# A minibinder at the strand edge of a nucleotidyl transferase domain

The binder covered an exposed β-strand edge, the turn leading into it, and a neighbouring loop in which a tryptophan sat between glycines. This surface belonged to a polymerase nucleotidyl transferase domain-containing protein from the TACK group of archaea.

Target sequence: MLTLPKLRRKEYREHLYKFVHRVLEREDIVGILLFGSVAKGLEKPFPESDIDVLVVARNLPENIYRRRMENLKYKEGAESVEDIWLTPKELLEGIEGGWGVILDAVADGIIIYDKEGLLKKAKTLVLKKFKRIGKIWVLKQ

Starting minibinder: REVEVVDDERAIRIANELADEAERRGLEVAALIEPLSGEELRRKLRAGARVFRLSDGTYIVVATRER

Backbone model:
Amino acid sequence: MLTLPKLRRKEYREHLYKFVHRVLEREDIVGILLFGSVAKGLEKPFPESDIDVLVVARNLPENIYRRRMENLKYKEGAESVEDIWLTPKELLEGIEGGWGVILDAVADGIIIYDKEGLLKKAKTLVLKKFKRIGKIWVLKQ
Amino acid sequence: REVEVVDDERAIRIANELADEAERRGLEVAALIEPLSGEELRRKLRAGARVFRLSDGTYIVVATRER
Repeated sequence: MLTLPKLRRKEYREHLYKFVHRVLEREDIVGILLFGSVAKGLEKPFPESDIDVLVVARNLPENIYRRRMENLKYKEGAESVEDIWLTPKELLEGIEGGWGVILDAVADGIIIYDKEGLLKKAKTLVLKKFKRIGKIWVLKQ
Repeated sequence: REVEVVDDERAIRIANELADEAERRGLEVAALIEPLSGEELRRKLRAGARVFRLSDGTYIVVATRER
């Protein structure tokens, strides 16, 4: 199910929407999530902030540099997007490892696309397992 | 590296400062309070994490990696 947030600033909205529509031309996307300052409504005037987007896809090169190179095409005309691409396994591993960008994005982010409830389940897991003190995440007992 | 022991408030402040500095450098940060066995603790220290022991016996572990 696709849900595109209405961002306050037109230019960020245009970049986000272009990126998302192009990404969804792939058949293997299982999740798209907006996070960071734009998701929180704390962005600076365009173009001073990044549009942080987490994409979950099933078929990604294991080599991170190859992955980044292959995915550059999705940012053509959407250069304010800073994208992170993970497989479902890497998403789970990132949560279990306590990696802050992943925990923050999953806990606070706006779900744009969520196939089979993957991102909703990930958010439930994060909020069930962890709590926050500043930038530090705490495993609940 | 070695386990650091300071009061809990100072440990939390230092860990937050480390996380902020790492983000400014463009690194990913895992900053987590967790219980650790002796073997898990040694693995974290060997991997280069900063580790603080808290008064309740748990640890703050701060690890960084390239994006």

The binder's first strand formed backbone hydrogen bonds with target G100, W137 and L139. Its first helix lay over target K135 and I136, while its first and third strands met target W99. The binder had 67 residues, and every higher residue number below belongs to the target.

None of these binders was made or tested; all structures and binding effects were computed. A script chose the mutations, applying each set to the working design, the best one so far.

## The paired strand and the tryptophan loop

Trial 1 introduced V5E, N16Q and I33V. V5, in a loop, had no lasting target contact. N16, in the helix, bonded to the K135 backbone and touched I136, while I33, in the first strand, paired with W137 and L139 and touched I136 and V138. With these mutations, predicted binding improved, and the variant became the working design. Q16 bonded to the I133 backbone instead, V33 kept the pairing but left I136, and E5 made no steady contact. The longer reach of glutamine may have helped, although its effect was not isolated.

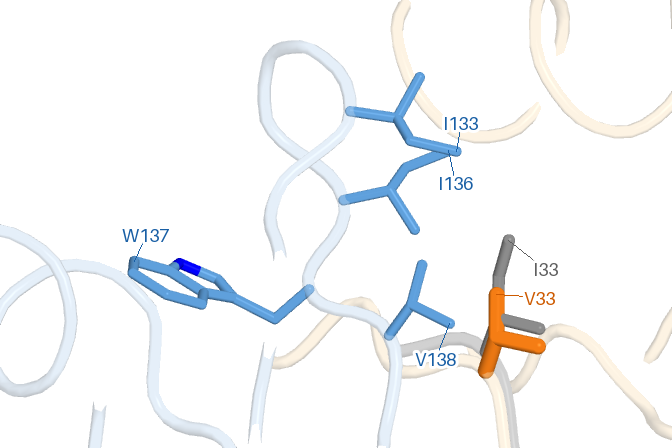
Binder mutation I33V, with the old side chain in gray, the new one in orange, and target I133, I136, W137 and V138 in blue. Dashes in these pictures mark polar contacts in a single prediction; the text counts only contacts that most of the models share.

Trial 2 combined E28I and L32I in the first strand with R65V in the third. E28 and R65 had rested on target W99, and L32 on F130 and W137. Compared with the working design, the set produced far looser predicted binding. No reliable complex emerged, leaving no contacts to explain the loss. All three replacements branch near the backbone and may have fitted the aromatic surfaces poorly.

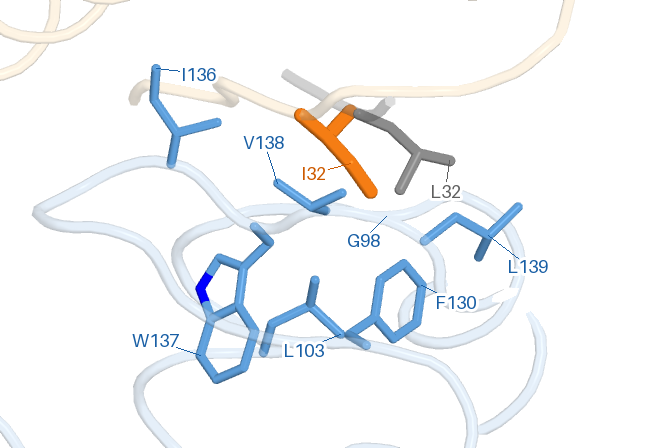
The L32I site near target F130, W137 and V138.

Trial 3 paired E23Q with R65F. E23, in the helix, had formed a salt bridge with target K135, and R65 had lain against W99. Once the binder took on both, its expected engagement was severely impaired, and its placement became uncertain. Glutamine cannot form a salt bridge, and phenylalanine lacks the positive charge that can draw arginine to a tryptophan ring; either loss could have mattered.

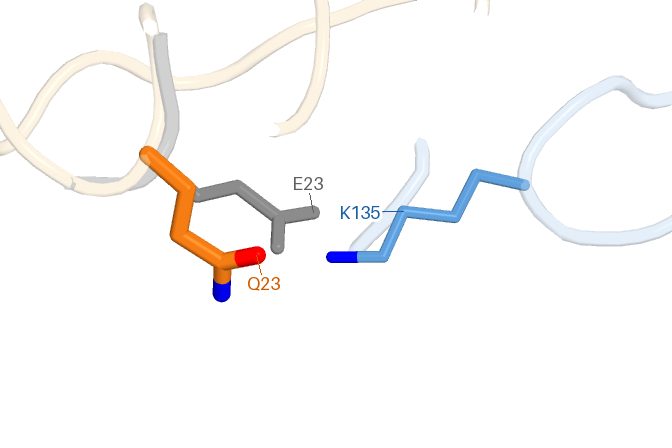
E23Q beside target K135, with the variant laid onto the earlier design's pose.

Trial 4 made A19Q, V29R and R65L. A19, in the helix, had touched target K135, the V29 backbone had bonded to G100, and R65 had met W99. With these changes, modelled binding weakened sharply. The binder had no dependable position on the target, perhaps because larger side chains at 19 and 29 crowded their surroundings, or because R65 was gone.

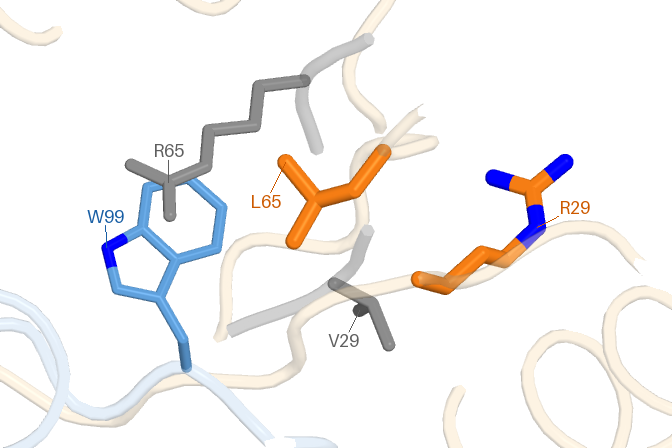
V29R and R65L shown with target W99.

## The helix and the lysine turn

Trial 5 brought together Q16I, D20N and R65K. Q16 had contacted target I133 and I136, D20 had formed a salt bridge from the helix to K135, and R65 had touched W99. The combination produced much looser predicted binding than the working design, with no trustworthy arrangement of the chains. Keeping a positive charge at 65 was thus insufficient here, though the helix mutations may have been responsible.

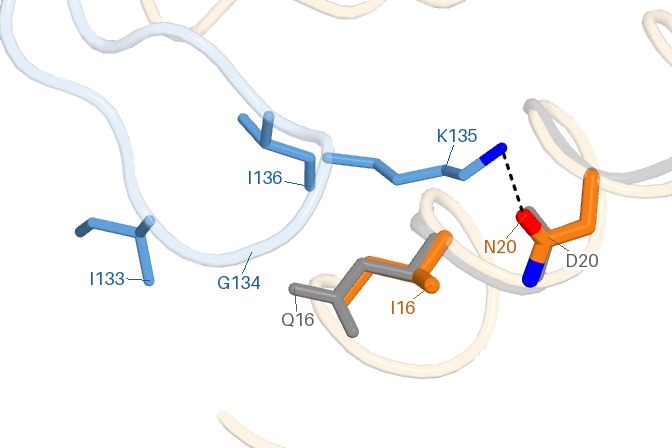
Q16I and D20N alongside target I133 through I136.

Trial 6 tried Q16E and E28D. Q16 had bonded to the target's I133 backbone and leaned on I136, while E28 had touched W99. When the binder adopted the pair, its computed engagement was impaired. D28 bonded to the backbones of G100 and V101, and binder E66 gained a salt bridge to target R68. However, E16 moved to K135, I12 left I136, A19 left K135, and the E23 salt bridge broke. Disturbance along the helix apparently outweighed the gains.

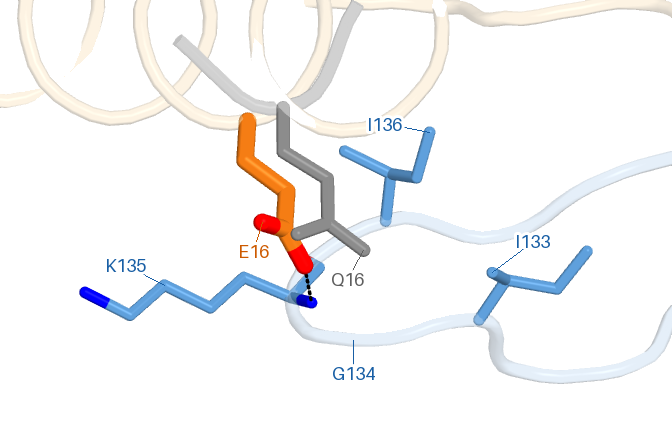
Q16E next to target I133, G134, K135 and I136.

## Side chains along the first strand

Trial 7 introduced V29L, A31E and L32F. V29 had bonded to target G100, A31 had paired with W137 and touched I136, and L32 had met F130 and W137. With these mutations, predicted binding weakened greatly, and no bound geometry could be trusted. Each side chain grew, possibly holding the backbones apart, and the glutamate would have brought a charge near nonpolar I136.

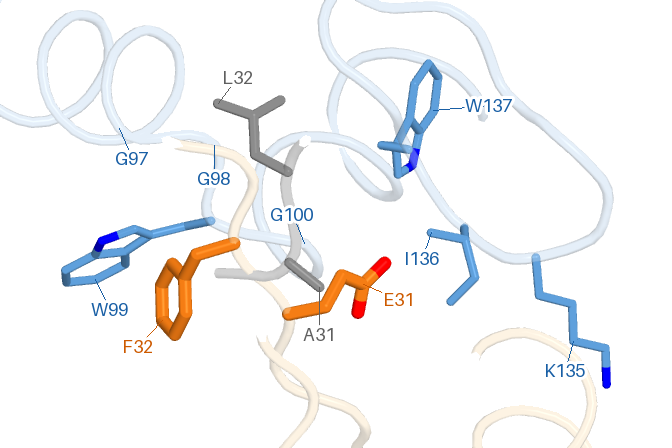
A31E and L32F with target G97 through G100 and K135 through W137.

Trial 8 combined E28M with the reversion V33I. E28 had touched target W99, and V33 had touched V138 while pairing with W137 and L139. Against the working design, this produced roughly equivalent predicted binding, and it was not carried forward. M28 spread across W99, V101 and I102, and I33 regained I136 as A31 lost it. Extra nonpolar contact at these sites seemed to offer little net benefit.

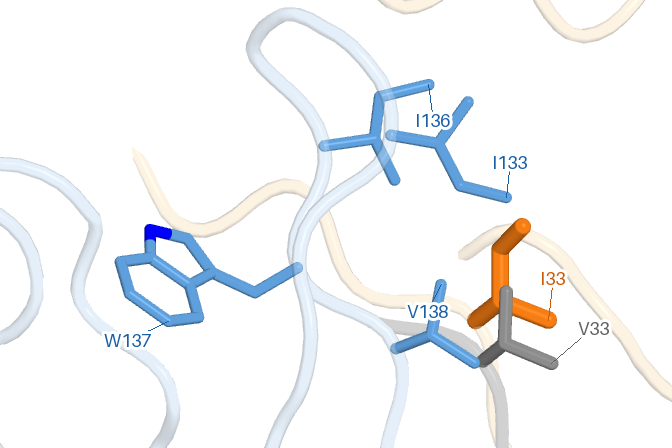
V33I near target I133, I136, W137 and V138.

Trial 9 made A31I and T64F. A31 had sat against target I136 and bonded to W137, whereas T64, in the third strand, had only grazed W99. With both in the binder, expected engagement was heavily impaired. F64 remained marginal, and I31 still touched I136 but lost the backbone bond to W137. D20's packing and E23's salt bridge with K135 also disappeared. A bulky branched residue at 31 plausibly wedged the strands apart.

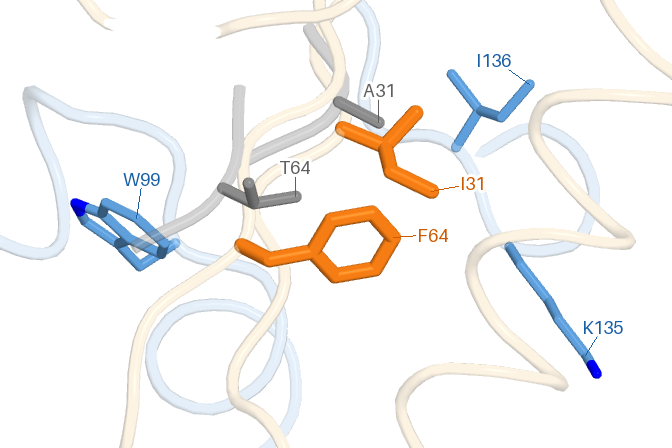
A31I and T64F with target W99, K135 and I136.

Trial 10 paired I14R with A30S. I14, in the helix, had made no persistent target contact, and A30 had rested on W99. With these mutations, modelled binding improved, and both entered the working design. S30 kept the W99 contact and added hydrogen bonds to the backbones of G97 and G98, while R14 stayed off the interface. Glycines leave their backbone accessible to a small hydroxyl group, making serine the likelier contributor, although an indirect effect of R14 remained possible.

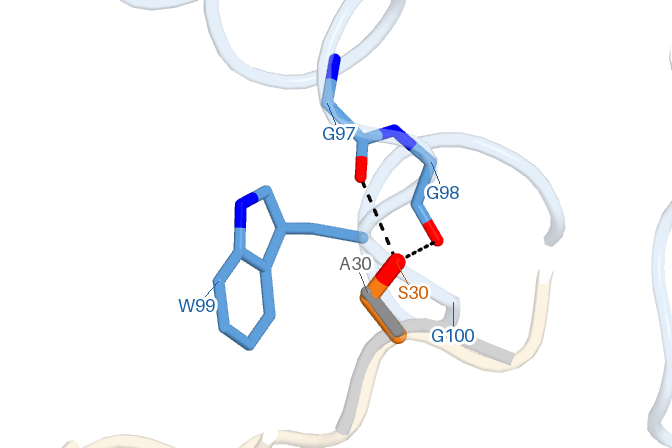
A30S beside target G97, G98, W99 and G100.

Trial 11 applied V29L, E34S and R67K. V29 had bonded to target G100, E34 had brushed L139, and the terminal R67 had bonded through its backbone to target R68. Relative to the new working design, the set produced far looser computed binding. Both backbone bonds survived, S34 had no steady contact, and E23 stopped packing against K135. These modest changes did not explain so large a decline.

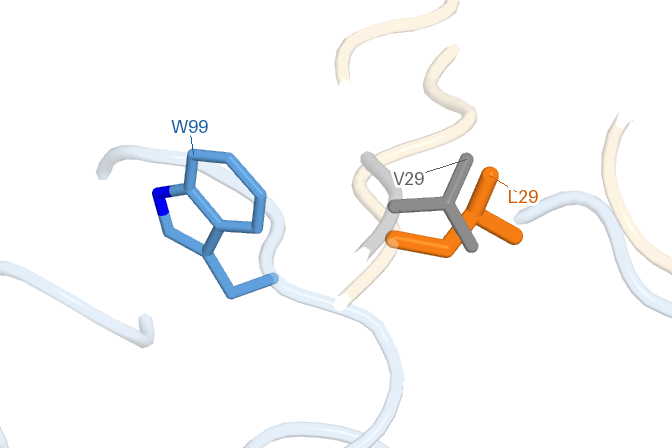
V29L shown with target W99.

Trial 12 introduced S30H, A31I and V33T. S30 had contacted target G97, G98 and W99, while A31 and V33 had paired with the target strand and touched I136 and V138, respectively. After the binder took these on, its predicted engagement was badly impaired, and it could not be placed reliably. Histidine may have been too large for the serine's niche, and I31 may again have obstructed pairing.

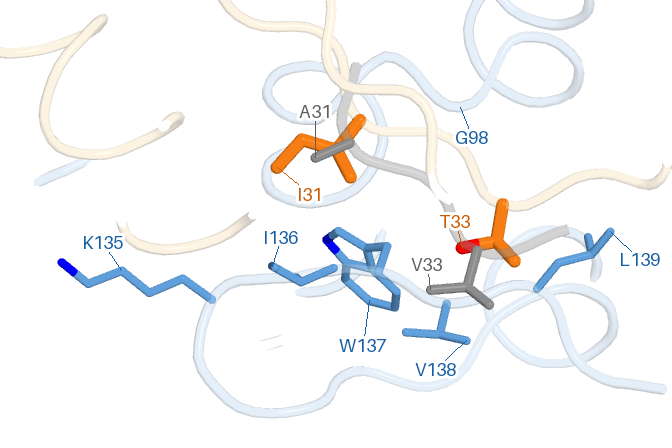
V33T and A31I along target K135 through L139.

Trial 13 combined L32V with A63V. L32 had nestled against target F130 and W137, and A63, in the third strand, had skimmed W99. With this pair, predicted binding weakened steeply, leaving no convincing complex. Valine at 32 may have been too short to reach the aromatic rings, though added bulk at 63 could also have contributed.

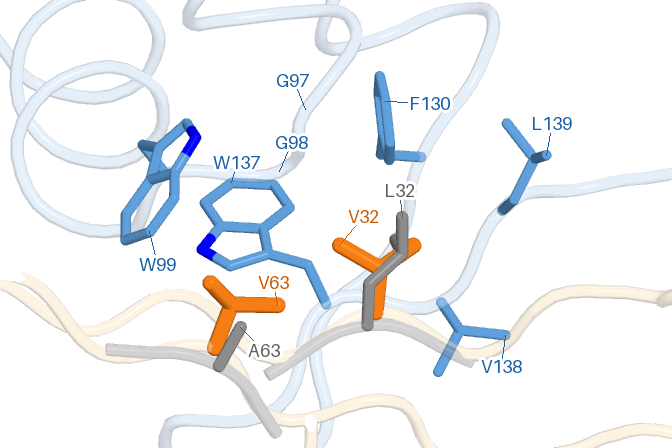
L32V and A63V near target W99, F130 and W137, with the variant laid onto the earlier design's pose.

## The aromatic patches and the helix face

Trial 14 repeated Q16E and E28D, now on the design carrying R14 and S30. Here Q16 had touched target I136, and E28 had touched W99. Compared with the working design, the pair produced much looser modelled binding. D28 again bonded to G100 and V101, and E16 to the K135 backbone, but binder I12 and A15 left I136 and E23 lost its packing on K135. The recurrence suggested that extra loop bonds could not compensate for an unseated helix.

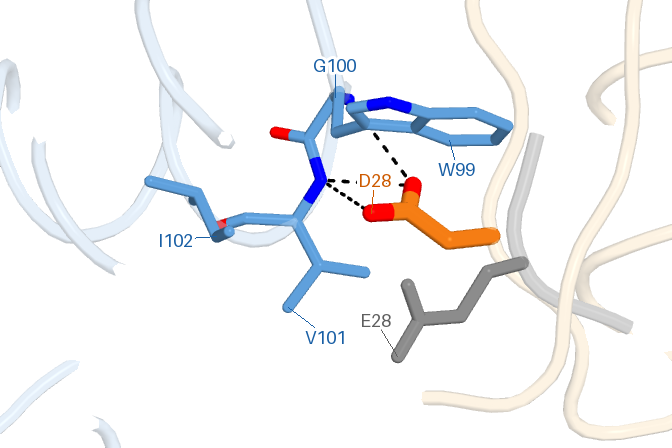
E28D beside target W99, G100, V101 and I102.

Trial 15 made E23L, E28K and L32H. E23 had paired its charge with target K135, E28 had met W99, and L32 had lain against F130 and W137. On adopting these, the binder's expected engagement was greatly impaired, and its position was unresolved. Possible causes included removal of the salt bridge, the charge reversal at 28, and a polar ring at a nonpolar site.

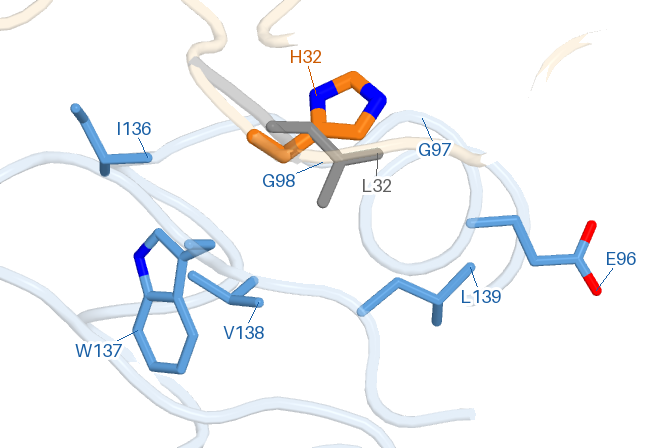
L32H near target G97, G98, W137 and V138, with the variant laid onto the earlier design's pose.

Trial 16 paired L32F with T64S. L32 had contacted target F130 and W137, while T64 had scarcely reached W99. With both mutations, computed binding weakened drastically, and no credible bound arrangement was found. Since T64 was peripheral, the rigid phenyl ring was the more natural suspect, suggesting that shape mattered at 32 as well as hydrophobicity.

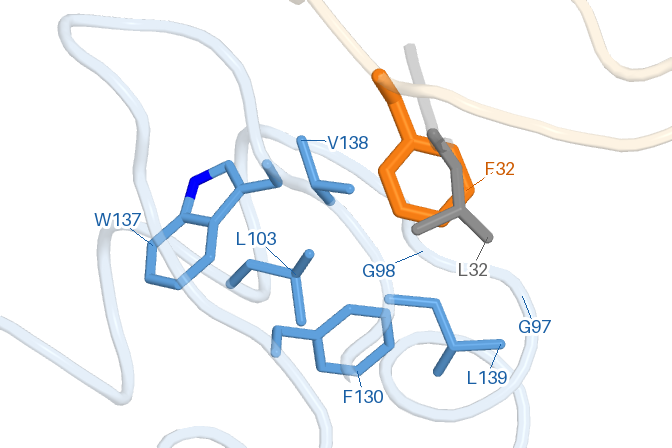
L32F among target L103, F130, W137 and L139.

Trial 17 changed the helix with I12W, Q16M and D20S. I12 and Q16 had touched target I136, and D20 had formed a salt bridge with K135. Compared with the working design, the set produced tighter predicted binding and was retained. W12 and M16 each covered I133 and I136, while S20 touched K135 without a salt bridge. Binder E34 settled onto L139, and A15 left I136. Broader burial of the target's isoleucines probably helped, with E23 still balancing the lysine's charge, but no mutation was tried alone.

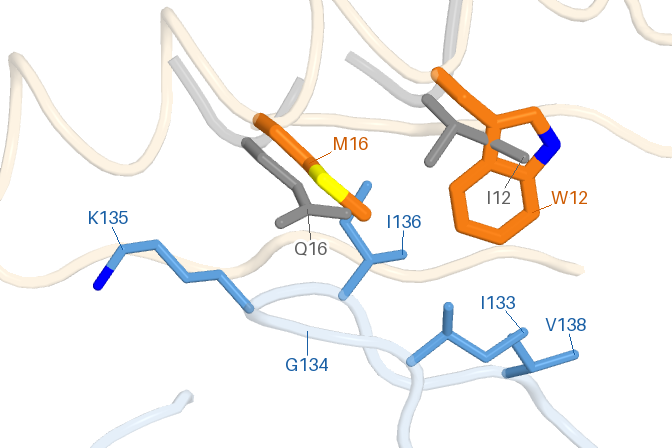
Q16M and I12W with target I133, K135, I136 and V138.

## The interface as a whole

The best design came from trial 17 and was predicted to bind far better than the start. It carried V5E, I12W, I14R, N16M, D20S, A30S and I33V.

Final sequence: REVEEVDDERAWRRAMELASEAERRGLEVSALVEPLSGEELRRKLRAGARVFRLSDGTYIVVATRER

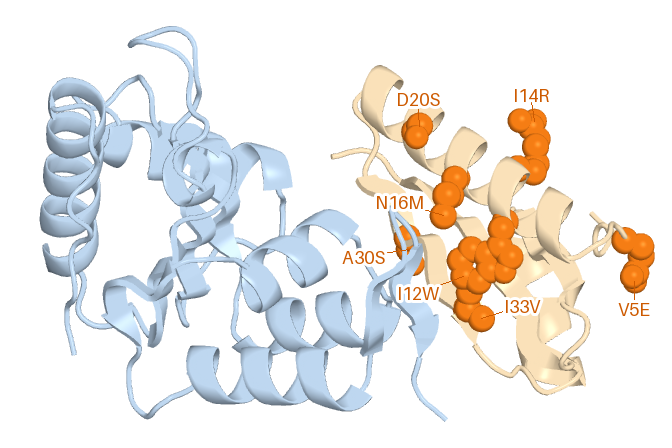
The whole final complex, with the target in pale blue, the binder in pale orange, and side chains that differ from the start as orange spheres.

The predictions favored a binder strand whose backbone, at positions 29, 31 and 33, paired closely with target G100, W137 and L139. Along it, they favored valine at 29, a small hydroxyl at 30 for the glycine loop, alanine at 31, leucine at 32 against F130 and W137, and valine or isoleucine at 33. On the helix, they favored large nonpolar residues at 12 and 16 over I133 and I136, with glutamate at 23 facing K135; the acid at 20 was dispensable in that setting. Beside target W99, they favored arginine at 65 and accepted glutamate or methionine at 28.

The changes to avoid, by the same predictions, were enlarging 29 or 31, replacing E23, L32 or R65, and combining E16 with D28, which gained loop bonds at the expense of helix packing. Because every trial changed several residues together, each single-position preference remained an inference.